Side-chain changes in a minibinder against MsrB

The target was the peptide methionine sulfoxide reductase MsrB.

Target sequence: MKQYTRPSDEELRKRLTPEQYAVTQHEATEPPFQNAYWNNKAHGIYVDVVSGEPLFSSLDKYDSGTGWPSFTKPLEPDNIVTREDRKLWMVRTEVRSKHGDSHLGHVFDDGPAPTGLRYCMNSAALRFIPVEKLEEEGYGEYLPLFESVLNKERESKR

Starting 94-residue minibinder: MKTFKLIYEGIEYTVEIEVEEDVSLSVTVISEKGKRFSFELPSDFFPGLTLEQLESLLETKPGQDYLLEVAFENILERIEALEEGVDVENLPIN

Here is the predicted structure of the unmutated complex.
Amino acid sequence: MKQYTRPSDEELRKRLTPEQYAVTQHEATEPPFQNAYWNNKAHGIYVDVVSGEPLFSSLDKYDSGTGWPSFTKPLEPDNIVTREDRKLWMVRTEVRSKHGDSHLGHVFDDGPAPTGLRYCMNSAALRFIPVEKLEEEGYGEYLPLFESVLNKERESKR
Amino acid sequence: MKTFKLIYEGIEYTVEIEVEEDVSLSVTVISEKGKRFSFELPSDFFPGLTLEQLESLLETKPGQDYLLEVAFENILERIEALEEGVDVENLPIN
């Protein structure tokens, strides 16, 4: 069983950029269209920048037009915690990582079929691991998820 | 233009938000009694955004939430000043 733990606050302050810290620890929202992954089309997975726990897959990512990365469902539902967020004047469903206890973003019910869900995440809470790096970074168990799409792409290039 | 409801300390306010062509945000807050005040968030609140991107934010729920969060401190300060009977028109933009 892989172990994902949350570093001390002191370690997080040293390791995270100010924006990563503000988003994950203080629930800040990064600017739309000015973040690392809103238009990332590469194959791979997204892990918690705090704990490294896997959260989302590129296979579930879609272009929502919102300026933030959006997913139809989590890669690892057991690593996702939701709770009511009553900030400002709206009630939203906050999404956090289970082991890192990071604020990730919010989930909405206006997503595409079949889930109907849109996980609207902050890039600053995520670290993308491209499929080519999965094995060396310790995420090789996720390589099989990409076999079909990678084979299809090789065949179309030939 | 989009219109939002805000409840602060049990009192309802209407917030109107409009994107201006200079990539700024015009915000109007309307009390239950119809008193209204407006302010503008200049384009340096939205660094790197095009007009089209700012307009598109107003058309989605996460975009609307973002814009309201950016405007929140200025909205709150003016609501509090109104409730205290202070002149809101001379408050600075923060």
């Amino acid at each position: 069983m892989k172990q994902y733990t949350r570093p001390s606050d002191e370690e997080l302050r040293k390791r995270l950029t100010p924006e990563q810290y503000a988003v994950t620890q203080h629930e800040a929202t990064e600017p739309p269209f000015q973040n690392a992954y809103w238009n990332n089309k590469a194959h791979g997975i997204y892990v918690d920048v705090v704990s490294g726990e896997p959260l989302f897959s590129s296979l579930d990512k879609y272009d929502s037009g919102t300026g933030w990365p959006s997913f139809t469902k989590p890669l690892e539902p057991d690593n996702i915690v939701t709770r009511e967020d009553r900030k400002l004047w709206m009630v939203r469903t906050e999404v956090r990582s289970k082991h890192g206890d990071s604020h990730l973003g919010h989930v909405f019910d206006d997503g595409p079929a079949p889930t109907g869900l849109r996980y609207c995440m902050n890039s600053a809470a995520l670290r993308f691991i491209p499929v080519e790096k999965l094995e060396e970074e310790g995420y090789g168990e996720y390589l099989p998820l990409f076999e079909s799409v990678l084979n299809k792409e090789r065949e179309s290039k030939r | 233009m989009k219109t939002f409801k805000l409840i602060y300390e049990g009192i309802e306010y209407t917030v109107e938000i409009e994107v201006e062509e200079d990539v700024s945000l015009s915000v109007t807050v309307i009390s239950e009694k119809g008193k209204r005040f407006s302010f503008e968030l200049p384009s340096d609140f939205f660094p790197g955004l095009t007009l089209e991107q700012l307009e598109s934010l107003l058309e989605t729920k996460p975009g609307q939430d973002y814009l309201l969060e950016v405007a929140f401190e200025n909205i709150l300060e003016r609501i509090e000043a109104l409730e205290e009977g202070v002149d809101v028109e001379n408050l600075p933009i923060n």

All structures and binding effects described here were predicted by computation, and none was measured in a laboratory.

1. L68I altered a leucine in the binder's second helix that lay against the target's Trp89. The variant showed essentially unchanged predicted binding, and the starting design remained the incumbent. Isoleucine kept the contact, suggesting that the tryptophan accepted either shape of aliphatic partner.

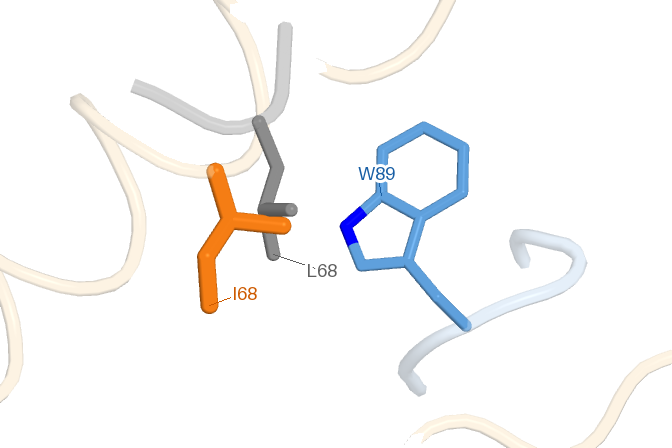
L68I beside target Trp89, with the old side chain gray, the new one orange and target residues blue. The close-ups each come from a single predicted structure, whose polar contacts are dashed; only those that persist from model to model count as bonds in the text.

2. E69D shortened a second-helix glutamate that touched the target's Leu88 and formed a salt bridge with its Arg92. With E69D applied, predicted binding was greatly enhanced, and this variant became the incumbent. Asp69 paired with target Lys87 instead and rested against Trp89. Elsewhere, binder Ser56 gained a hydrogen bond to the backbone of target Gly65, binder Thr60 reached target Arg118, and binder Lys61 formed a salt bridge with target Asp109, although binder Leu6 left target Trp89. Removing one methylene while keeping the charge probably let the binder seat better across the whole site.

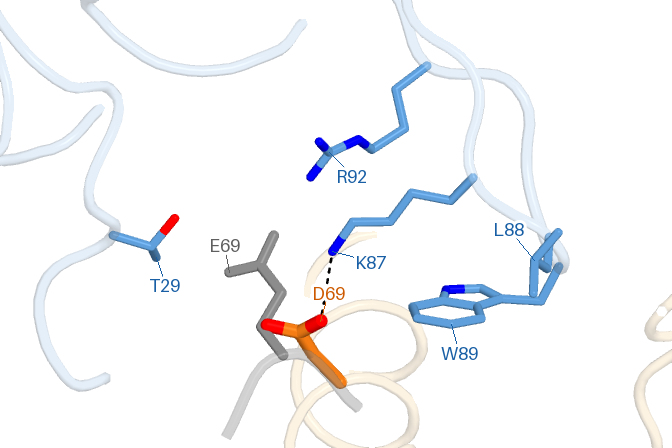
E69D with target Lys87, Leu88, Trp89 and Arg92.

3. G48S+L57M changed a loop glycine that grazed the target's Gln34 and a first-helix leucine that contacted its Pro32, Phe33 and Trp68. Set against the incumbent, the variant was predicted to be a much weaker binder. No reliable bound arrangement emerged. Serine may have restricted the loop, or flexible methionine may have fitted the nonpolar patch poorly, but the two effects could not be separated.

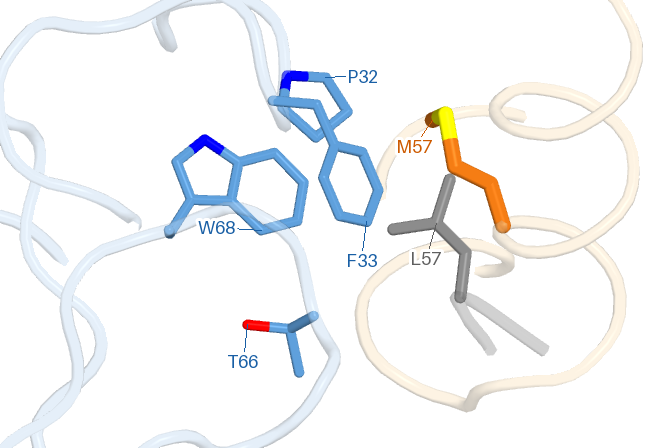
L57M with target Pro32, Phe33, Thr66 and Trp68.

4. I11K placed a charge on the binder's second strand, where isoleucine had made no persistent contact with the target. Under I11K, predicted affinity held about steady, and the mutation was not kept. Lysine also stayed clear of the target, which probably explained the tolerance.

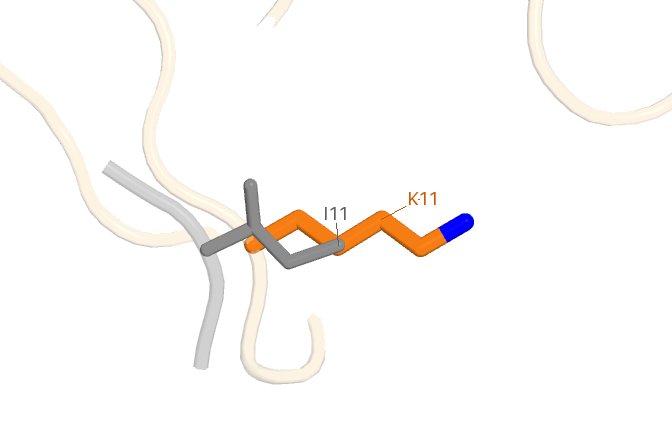
I11K, with no target residue near enough to be drawn.

5. P62Y+D69G replaced two second-helix residues. Pro62 had nestled among the target's Thr66, Trp68, Phe108, Arg118 and Cys120, while Asp69 had engaged its Lys87 and Trp89. With the incumbent as the baseline, the pair sharply lowered predicted affinity. Tyr62 reached target His106 but gave up Thr66 and Arg118, and Gly69 lost the salt bridge and only brushed Trp89. Binder Thr60 and Lys61 also parted from target Arg118 and Asp110, respectively. Crowding by the tyrosine, loss of the charge or a glycine-weakened helix could each have contributed.

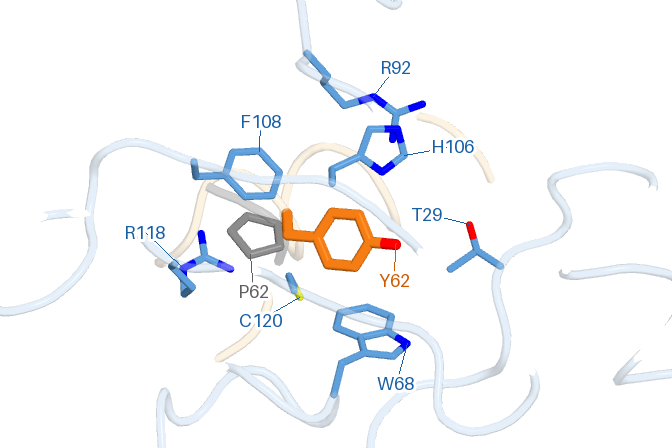
P62Y with target Trp68, His106, Phe108, Arg118 and Cys120.

6. Q53F+D69Q changed a first-helix glutamine lying against the target's Phe33 and neutralized the aspartate paired with its Lys87. Owing to these mutations, the modelled complex weakened greatly. The binder shifted, with Phe53 meeting target Pro31 and Gln34, and Gln69 hydrogen-bonding to target Thr29 and Arg92. Binder Leu49 left target Phe33, and hydrogen bonds to target Gln34 and Gly65 disappeared. The new contacts apparently failed to repay those lost, though neither mutation could be blamed individually.

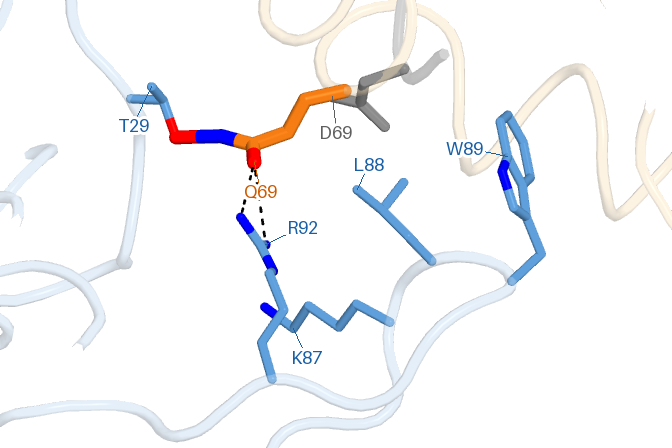
D69Q with target Thr29, Lys87, Trp89 and Arg92.

7. E16F+L49Y put aromatic rings in place of a second-strand glutamate with no lasting target contact and a loop leucine that touched the target's Phe33. The variant showed greatly reduced predicted binding. It could not be placed on the target with confidence. Tyr49 was the likelier cause, since it added bulk at an existing contact, but an effect of Phe16 on the binder's fold was also possible.

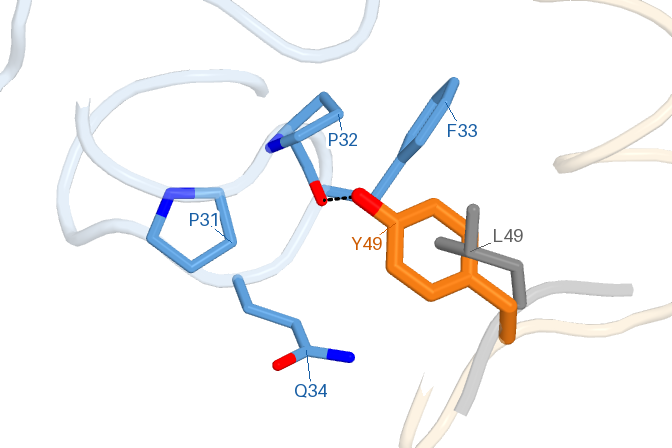
L49Y with target Pro31, Pro32, Phe33 and Gln34.

8. K5E+P62L reversed the charge of a first-strand lysine at the fringe of the target's Leu88 and Trp89, and replaced the proline seated by its Phe108 and Cys120. With both applied, binding was expected to be much reduced. The model gave no dependable pose. Leucine may have been too long for the proline's niche, although the charge reversal could also have mattered.

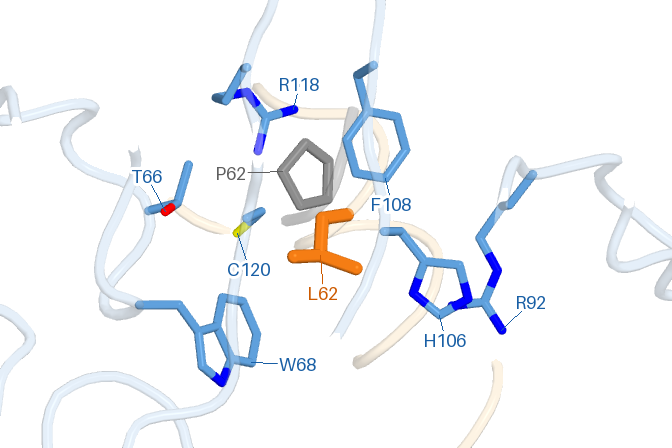
P62L with target Thr66, Trp68, Phe108, Arg118 and Cys120.

9. Y66H+F72N exchanged two second-helix aromatics for smaller polar residues. Tyr66 had contacted the target's Pro32 and Trp68, and Phe72 its Leu88 and Trp89. Set against the incumbent, the variant was a stronger predicted binder and took its place. His66 kept both of the tyrosine's partners. Asn72 retained only Trp89, while binder Leu76 now met target Leu88. Less bulk may have let the helix settle more comfortably, but neither mutation was tested alone.

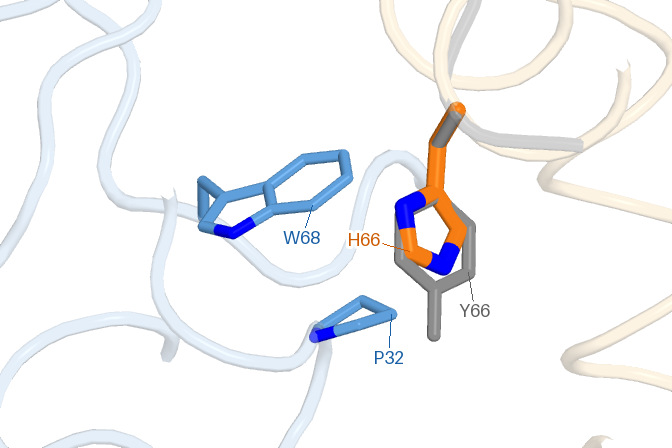
Y66H with target Pro32 and Trp68.

10. P62S put a small polar residue at the start of the second helix, where the incumbent's proline touched the target's Thr66, Phe108, Arg118 and Cys120. Under P62S, predicted affinity went down. Serine hydrogen-bonded to target Arg118 and touched Trp68 and Phe108, but lost Thr66 and Cys120. Binder Leu57, Thr60 and Lys61 each lost a contact too, although binder Asp65 gained a salt bridge to target Lys87. The new polar bonds seemed a poor exchange for close nonpolar packing.

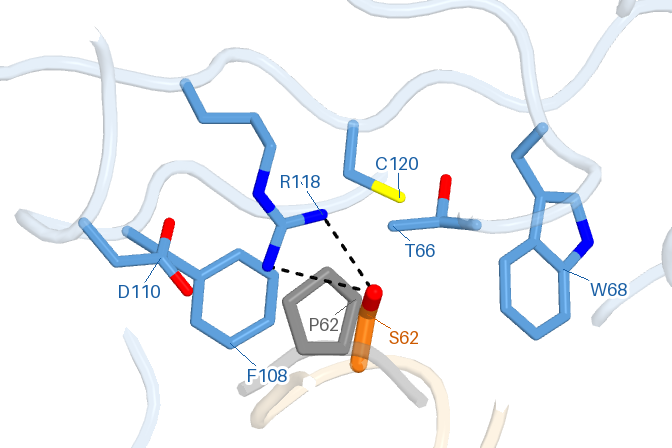
P62S with target Thr66, Trp68, Phe108, Arg118 and Cys120.

11. P62D introduced a negative charge in place of the same proline, next to the target's Arg118. Relative to the incumbent, it lowered predicted affinity severely. Asp62 did form a salt bridge with that arginine, and it touched target Trp68, Phe108 and Cys120. However, contact with Thr66 was lost, as was the salt bridge from binder Lys61 to target Asp109. Stripping water from a carboxylate among largely nonpolar neighbors probably cost more than the ion pair returned.

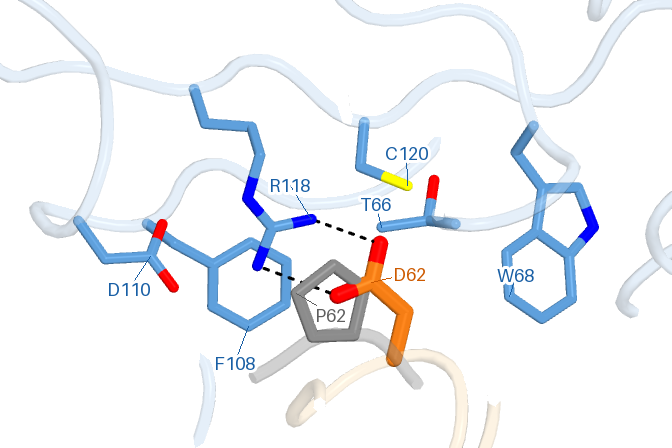
P62D with target Trp68, Phe108, Asp110, Arg118 and Cys120.

12. Q53Y+D69E enlarged the glutamine beside the target's Phe33 and restored glutamate in place of the aspartate that engaged its Lys87 and Trp89. Owing to this pair, the complex was predicted to weaken markedly. No convincing binding mode was found. The result agreed with the earlier preference for the shorter acid, though the tyrosine's share remained unknown.

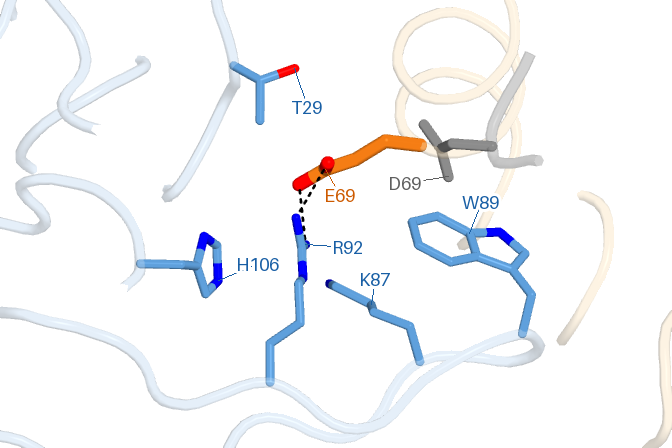
D69E with target Thr29, Lys87, Trp89 and Arg92.

13. L49E made an acid of the loop leucine that rested on the target's Phe33. The variant showed a large reduction in predicted binding. Its position on the target became uncertain. Because this mutation stood alone, it implicated the leucine directly, probably as a well-fitted nonpolar cover for the phenyl ring that a carboxylate could not replace.

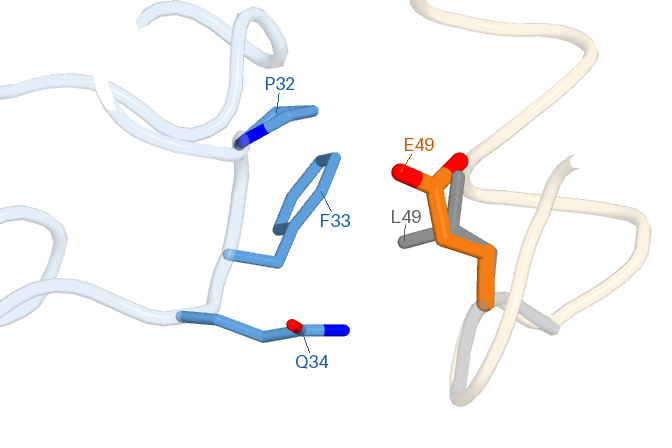
L49E laid onto the incumbent's pose, with target Pro32, Phe33 and Gln34.

14. P62V substituted a small branched residue for the proline among the target's Thr66, Phe108, Arg118 and Cys120. With P62V applied, predicted binding was roughly maintained, and the incumbent stayed. Valine kept these partners except Arg118 and added target Trp68. Alongside the other substitutions here, this suggested that compact nonpolar bulk mattered more than the proline ring itself.

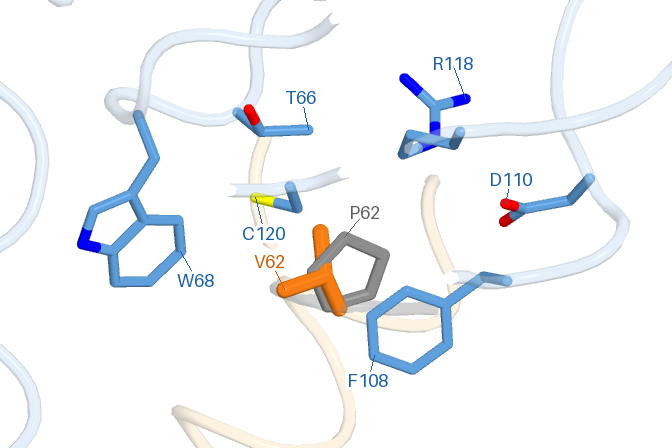
P62V with target Thr66, Trp68, Phe108, Arg118 and Cys120.

15. L57D+L76M changed the first-helix leucine contacting the target's Pro32, Phe33, Thr66 and Trp68, and the second-helix leucine contacting its Leu88. Compared with the incumbent, the variant was a far weaker predicted binder. It yielded no trustworthy complex. A charge pressed into the aromatic patch was the more plausible cause, since methionine preserved nonpolar character, but this was not isolated.

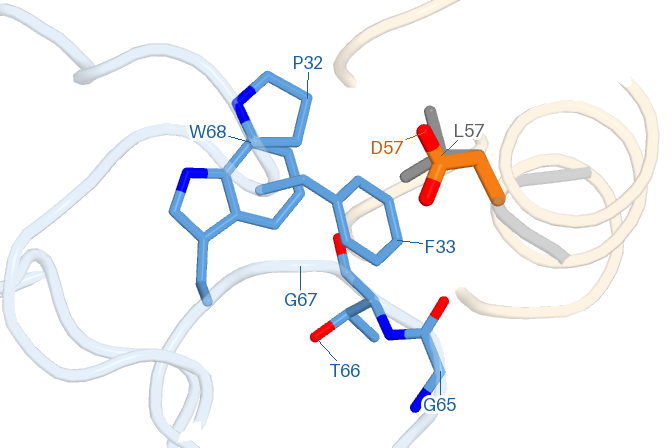
L57D laid onto the incumbent's pose, with target Pro32, Phe33, Thr66 and Trp68.

16. L68K+D69W replaced adjacent second-helix residues that both touched the target's Trp89, the aspartate also pairing with its Lys87. Under these mutations, predicted affinity fell steeply. The binder had no well-defined placement. The pair removed an acid and added a base near target Lys87 and Arg92, while introducing a large indole, so repulsion and crowding were both plausible.

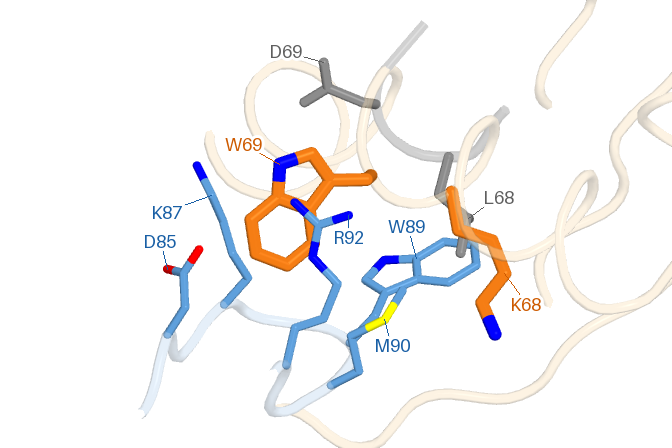
L68K+D69W with target Asp85, Lys87, Trp89, Met90 and Arg92.

17. P62D+N72F changed the proline beside the target's Phe108 and Arg118 and returned phenylalanine in place of the asparagine touching its Trp89. Against the incumbent baseline, the pair greatly lowered predicted affinity. Asp62 again paired with target Arg118, and Phe72 regained target Leu88. That leucine, however, lost its contact with binder Leu6 and its backbone hydrogen bond with binder Ile7. P62D alone had already caused a large predicted loss, and the restored ring did not rescue it.

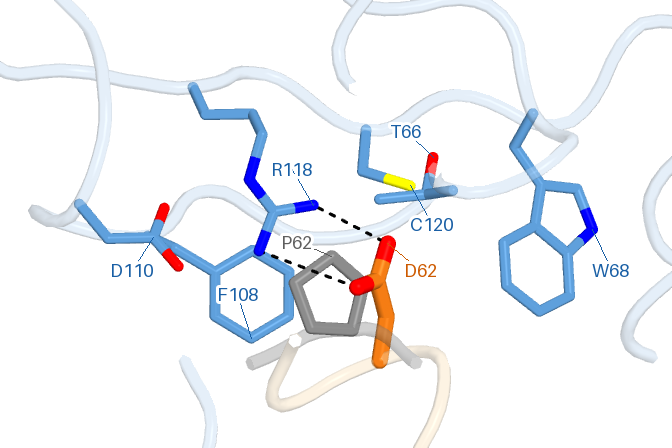
P62D with target Thr66, Trp68, Phe108, Arg118 and Cys120.

The best design overall was variant 9, carrying Y66H+E69D+F72N. It had a confidently modelled interface and was predicted to bind far better than the starting design.

Final sequence: MKTFKLIYEGIEYTVEIEVEEDVSLSVTVISEKGKRFSFELPSDFFPGLTLEQLESLLETKPGQDHLLDVANENILERIEALEEGVDVENLPIN

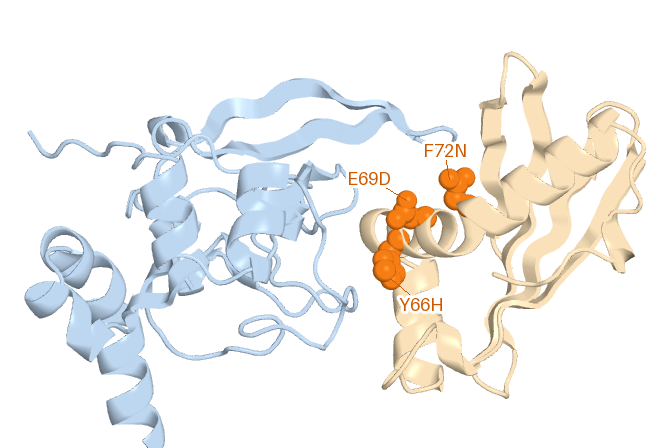
The final complex, with the target pale blue, the binder pale orange and side chains that differ from the start as orange spheres.

The predictions favored a binder that covered the target's nonpolar patches with modestly sized side chains. Binder Leu49 suited target Phe33, and binder Leu57 spanned target Pro32, Phe33, Thr66 and Trp68, although the evidence for Leu57 came only from paired mutations. Binder position 62 needed a compact nonpolar residue, proline or valine, against target Phe108 and Cys120. Along target Trp89, leucine or isoleucine served at binder position 68, and His66 with Asn72 was jointly preferred to the original aromatics.

Charge was favored where it met a partner at a suitable distance, most clearly binder Asp69 with target Lys87. The best model also paired binder Asp65 with target Arg92 and binder Lys61 with target Asp109, though neither binder residue was varied. The predictions argued against acids at binder positions 49 and 62, even when a salt bridge formed at the latter, and against lengthening Asp69. Large aromatics at binder positions 49, 53, 62 and 69 also appeared best avoided, with the caveat that each was tried only alongside another mutation.